# Side-chain preferences of an antibody Fv against phosphoribosylglycinamide formyltransferase

The starting design is an antibody Fv that rests its loops against a largely helical, acidic face of phosphoribosylglycinamide formyltransferase from Actinomycetes. None of these binders has been made or assayed, so every structure and binding outcome is a prediction.

Target sequence: MAIDPTSKHPILERVRALAFAYPDVTEKVSHGRPTFRTTSVFVYFGGGVKGGDQFDLSIIVKCESAEEQRACELEPRYFHPAYLGPAGWVGFDLSSDRKDKADSDVWAEAAELIDCSYRVTAPKRAIARLDAGEGPDLGVQQWN

Starting design: VH: QVQLQESGPGLVKPSETLSLTCTVSGFFSRLNRFHWVRQAPGKGLEWLGVITLRGRTKYNTPFTSRLTISVDTSKNQFSLKLSSVTAADTAVYYCARSFPFSLSHWGQGTLVTVSS VL: EIVLTQSPDFQSVTPKEKVTITCRASQSRDTSLHWYQQKPDQSPKLLIKHASTLESGIPSRFSGSGSGTDFTLTINSLEAEDAATYYCQQRTYLGMTFGQGTKLEIK

The prefixes H: and L: mark heavy- and light-chain residues, numbered sequentially along each chain; target residues have no prefix. In CDR-H3, H:F99, H:P100 and H:F101 cover the stretch from E67 to Y78. CDR-H1 meets E64, E68 and L113, while CDR-H2 reaches D115 and W143. From the light chain, L:S32, L:H50 and L:R91 converge on E75. Each round makes one replacement in the template, meaning the best design so far.

## 1. H:L31Y

Tyrosine replaces a CDR-H1 leucine that lies against E68 and L113. The variant is a far poorer predicted binder, and the template stands. The model cannot place it reliably, but a broad, rigid ring may fit badly between these helical residues.

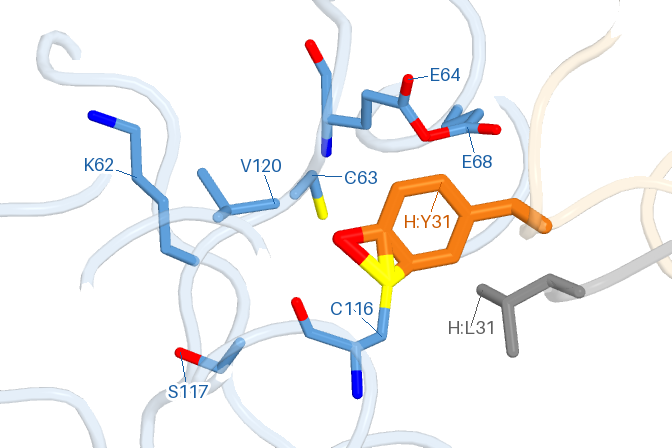
H:L31Y, with the old side chain in gray, the new one in orange, and target residues including E64, E68 and C116 in blue. Dashes in these pictures mark polar contacts in a single prediction; the description keeps to bonds found in a majority of the models.

## 2. H:F101H

In CDR-H3, H:F101 touches A71, C72, E75 and Y78. With histidine there, the Fv is less likely to bind, by the model. No dependable binding geometry emerges; the smaller, more polar ring probably covers this partly nonpolar patch less well.

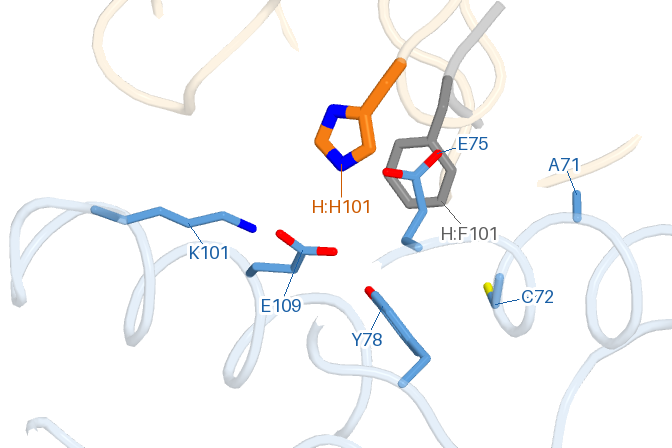
H:F101H beside A71, C72, E75 and Y78.

## 3. L:S32N

Asparagine takes the place of a CDR-L1 serine that hydrogen-bonds to E75. The result is a poorer predicted binder, whose contacts are uncertain. Asparagine can also donate a hydrogen bond, but its amide may be too bulky where several side chains share one glutamate.

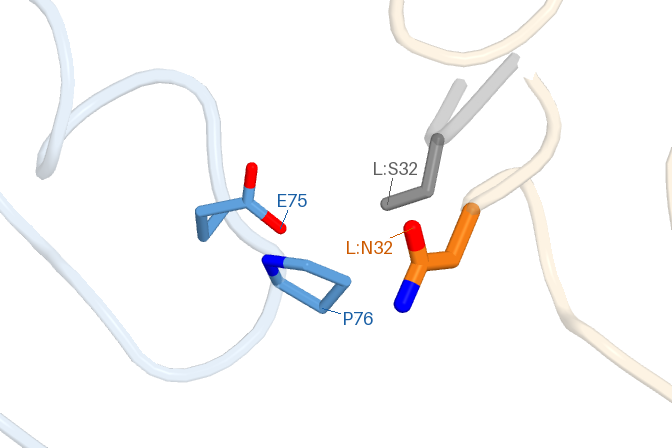
L:S32N near E75 and P76.

## 4. H:S29D

The CDR-H1 serine that hydrogen-bonds to E64 becomes aspartate. By the model, binding is less likely. There is no trustworthy pose to inspect, although exchanging a hydroxyl for a negative charge beside a glutamate would plausibly cause repulsion.

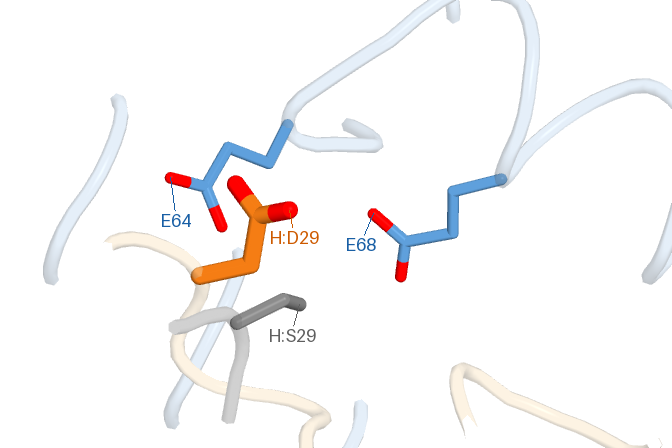
H:S29D near E64 and E68.

## 5. H:F101V

Valine replaces the CDR-H3 ring that spans A71, C72, E75 and Y78. This gives a far poorer predicted binder with no settled placement. Valine is hydrophobic but short and branched, which suggests that the patch needs reach and a flat surface as well.

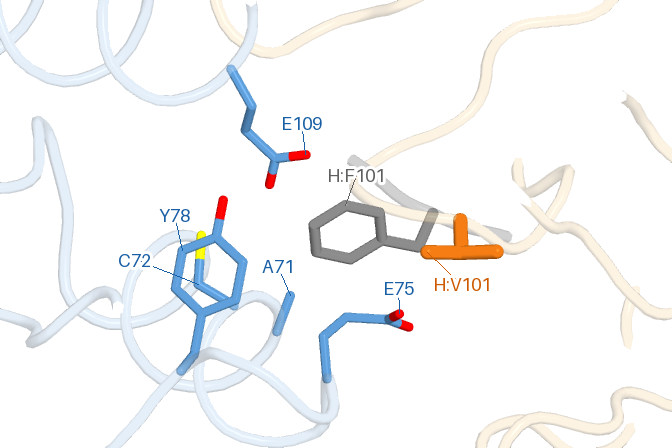
H:F101V laid onto the template's pose, with A71, C72, E75 and Y78.

## 6. H:K58I

In CDR-H2, a lysine lying against W143 becomes isoleucine. The model finds this variant far less likely to bind and leaves its contacts unresolved. Lysine's flexible chain may suit the tryptophan surface, while its charge may complement nearby D105.

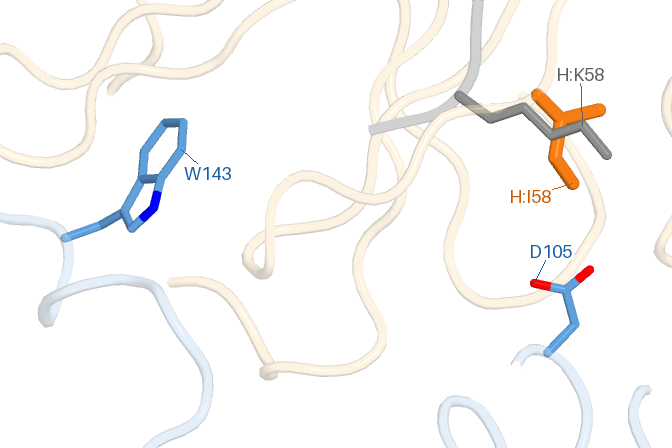
H:K58I with D105 and W143.

## 7. H:F101P

Proline now replaces the phenylalanine resting on A71, C72, E75 and Y78. The variant is a poorer predicted binder and has no clear pose. Proline restricts the backbone, but the loss of the large aromatic ring is the simpler explanation, since the histidine and valine variants share it.

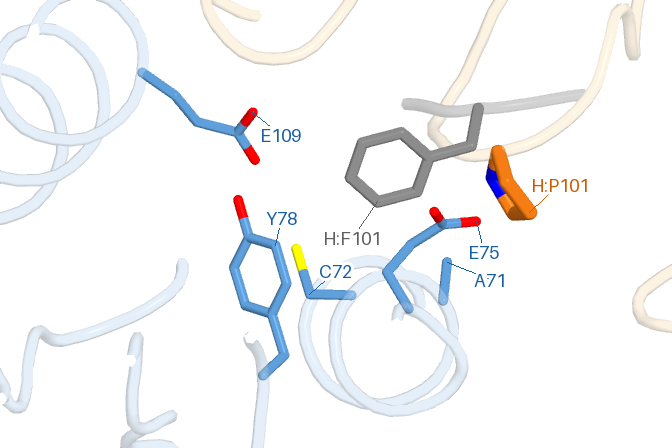
H:F101P superimposed on the template's pose, beside A71, C72, E75 and Y78.

## 8. L:Y93R

The CDR-L3 tyrosine in contact with D105 and E109 becomes arginine. Binding is far less likely, by the model, and no reliable contacts can be read. Acidic neighbours apparently do not guarantee a place for a positive charge; the ring's shape may matter more here.

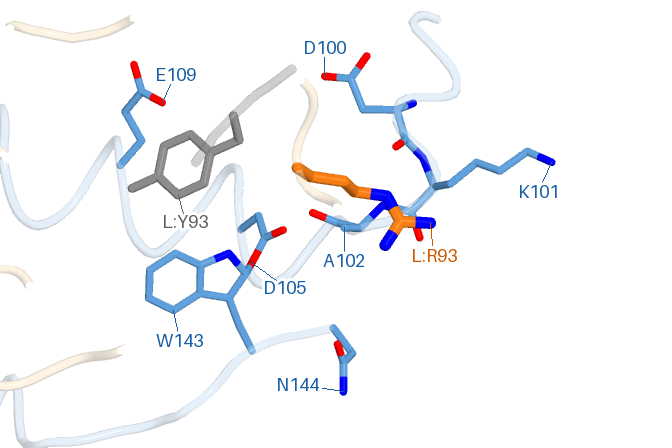
L:Y93R laid onto the template's pose, with K101, D105, E109 and W143.

## 9. L:D30G

Glycine replaces the CDR-L1 aspartate that touches P76. The variant is a poorer predicted binder, so the starting design remains the template. Its placement is uncertain, but removing the side chain may both sacrifice contact and loosen the loop.

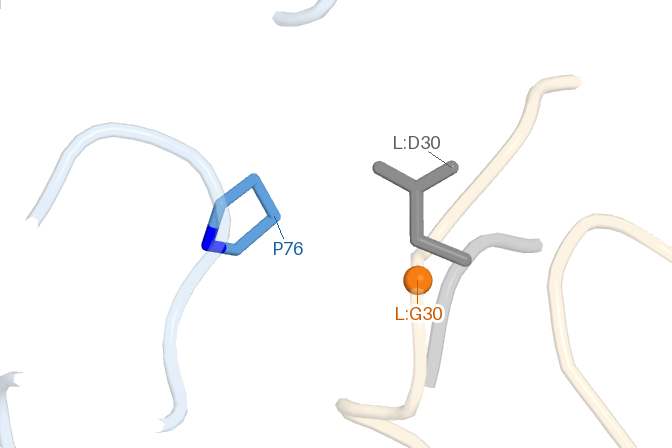
L:D30G next to P76.

## 10. H:L31R

Arginine replaces the CDR-H1 leucine beside E68 and L113. This variant is a far better predicted binder and becomes the template. H:R31 lies along E68 and C116 and forms a salt bridge with E68, while L:S32 gains a hydrogen bond to the backbone of the target's L74. A flexible chain with a charged tip probably fits where tyrosine's ring does not, and offers a pairing that leucine cannot.

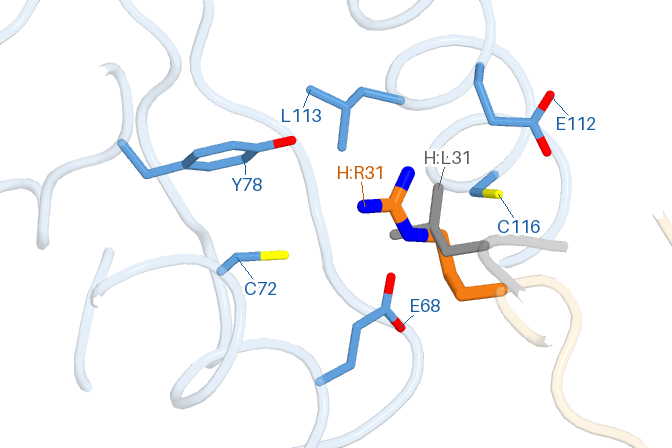
H:L31R among E68, E112, L113 and C116.

## 11. L:T31H

A CDR-L1 threonine that only grazes E75 and P76 becomes histidine. The Fv is less likely to bind than the template, by the model. The histidine finds no lasting partner, L:S32 touches P76 but loses its bond to L74, and L:R91 comes close to the like-charged K101. The penalty therefore seems to arise through neighbouring residues.

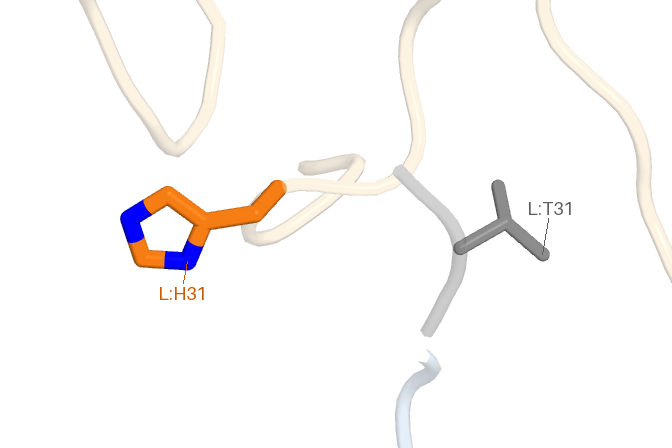
L:T31H, with the template laid onto the new pose and no target residue close enough to draw.

## 12. L:D30Y

Tyrosine replaces L:D30, which in the current template rests against R77 and forms a salt bridge with it. A poorer predicted binder results. The ring touches P76 instead, and both the H:K58 salt bridge to D105 and the L:S32 bond to L74 disappear. Taken with the glycine result, this suggests that a small acidic side chain suits the position.

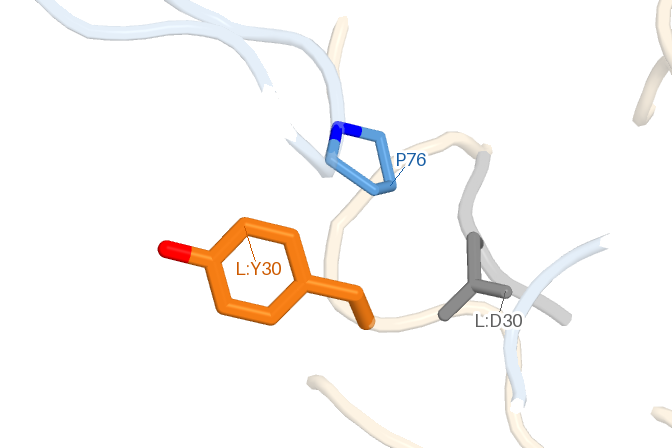
L:D30Y beside P76, with the template laid onto the new pose.

## 13. L:R29K

In CDR-L1, an arginine in marginal contact with D105 becomes lysine. By the model, binding is about as likely as before, and the template is kept. The lysine brushes D100, while H:F101 loses contact with A71 and L:S32 its bond to L74. Exchanging one long cation for another at the rim seems to matter little.

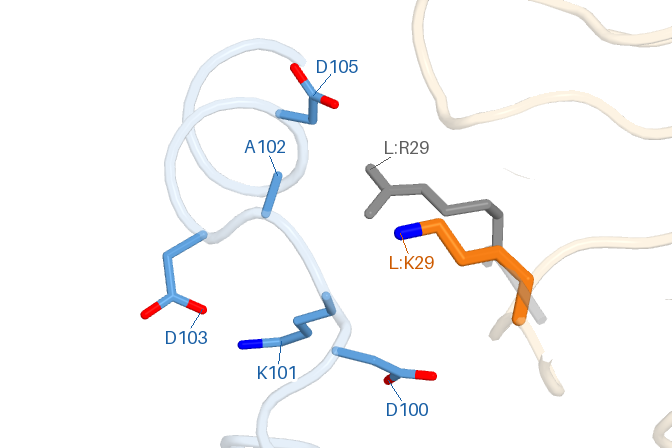
L:R29K near D100, K101 and D105.

## 14. H:P100L

Leucine replaces the CDR-H3 proline, which only lightly touches A71. The variant is a far poorer predicted binder and cannot be placed with confidence. So slight a contact does not explain the loss; proline may instead shape the loop that presents the flanking phenylalanines.

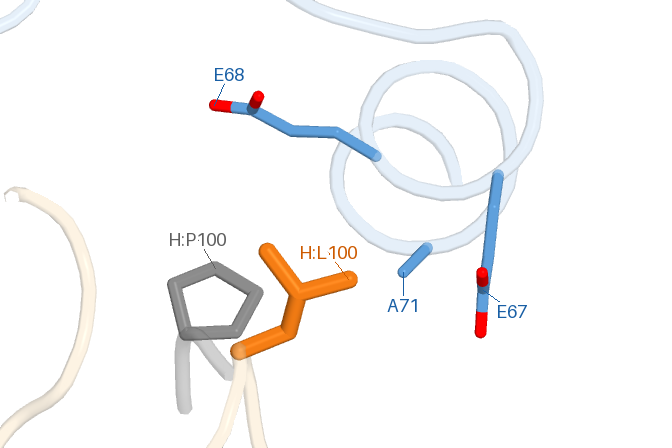
H:P100L with E67, E68 and A71.

## 15. L:R91H

The CDR-L3 arginine that forms salt bridges with E75 and E109 becomes histidine. The model finds the variant far more likely to bind, and the replacement joins H:L31R in the template. L:H91 sits against E75 and hydrogen-bonds to it. H:R31 gains a salt bridge to E109, H:T52 meets E112 and H:K58 meets D105, although H:R30 withdraws from E64 and H:F101 from A71 and C72. The compact ring may relieve crowding among positive charges and free E109 for H:R31.

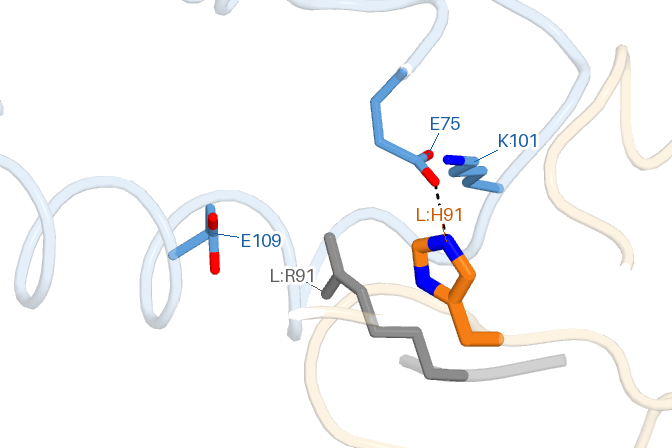
L:R91H with E75, K101 and E109.

## 16. L:R29V

Valine replaces L:R29, which now skims D100, K101 and A102. The variant is a better predicted binder and becomes the template. Valine itself only grazes K101, but H:R31 and H:R33 gain salt bridges to E112, and H:R30 returns to E64. Contacts lapse between H:T52 and E112, H:L53 and W143, and H:R54 and D115. The benefit appears indirect: removing a positive charge near K101, which lysine retains, may let the Fv settle differently.

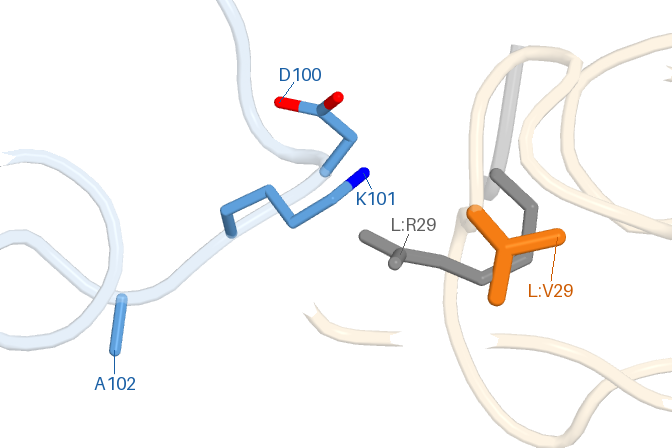
L:R29V near D100, K101 and A102.

## The resulting design and the target's preferences

The best design carries H:L31R/L:R91H/L:R29V. It is a far better predicted binder than the starting design, and its interface is modelled with confidence.

Final sequence: VH: QVQLQESGPGLVKPSETLSLTCTVSGFFSRRNRFHWVRQAPGKGLEWLGVITLRGRTKYNTPFTSRLTISVDTSKNQFSLKLSSVTAADTAVYYCARSFPFSLSHWGQGTLVTVSS VL: EIVLTQSPDFQSVTPKEKVTITCRASQSVDTSLHWYQQKPDQSPKLLIKHASTLESGIPSRFSGSGSGTDFTLTINSLEAEDAATYYCQQHTYLGMTFGQGTKLEIK

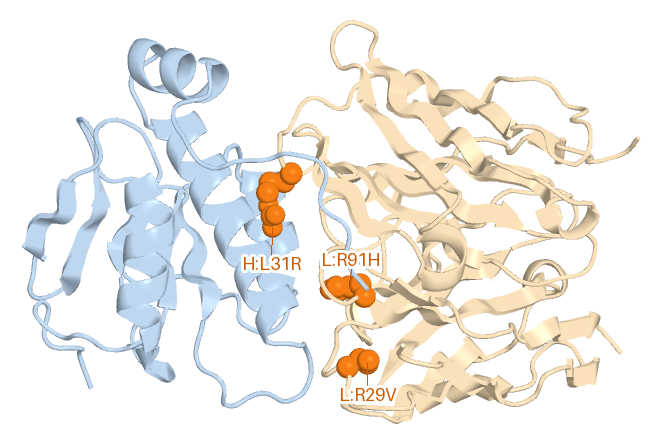
The whole final complex, with the target in pale blue, the binder in pale orange and the side chains of H:L31R/L:R91H/L:R29V as orange spheres.

The predictions favor long, positive side chains directed at the acidic helices. H:R31 pairs with E68, E109 and E112, supported by H:R33 at E109 and E112 and by H:K58 at D105. Elsewhere they favor compact hydrogen-bond donors: H:S29 at E64, and L:S32 and L:H91, alongside L:H50, at E75. Large aromatic rings suit H:F101, against E75 and Y78, and L:Y93, against F92, V106 and their charged neighbours. Proline is preferred at H:P100, aspartate at L:D30, and a small neutral residue at L:V29.

The predictions disfavor shrinking H:F101, placing an acid beside E64, putting tyrosine in place of H:R31 or isoleucine in place of H:K58, and enlarging L:D30, L:T31 or L:S32. Nor do they reward positive charge everywhere on this acidic face, since arginine is the poorer choice at light-chain positions 29, 91 and 93.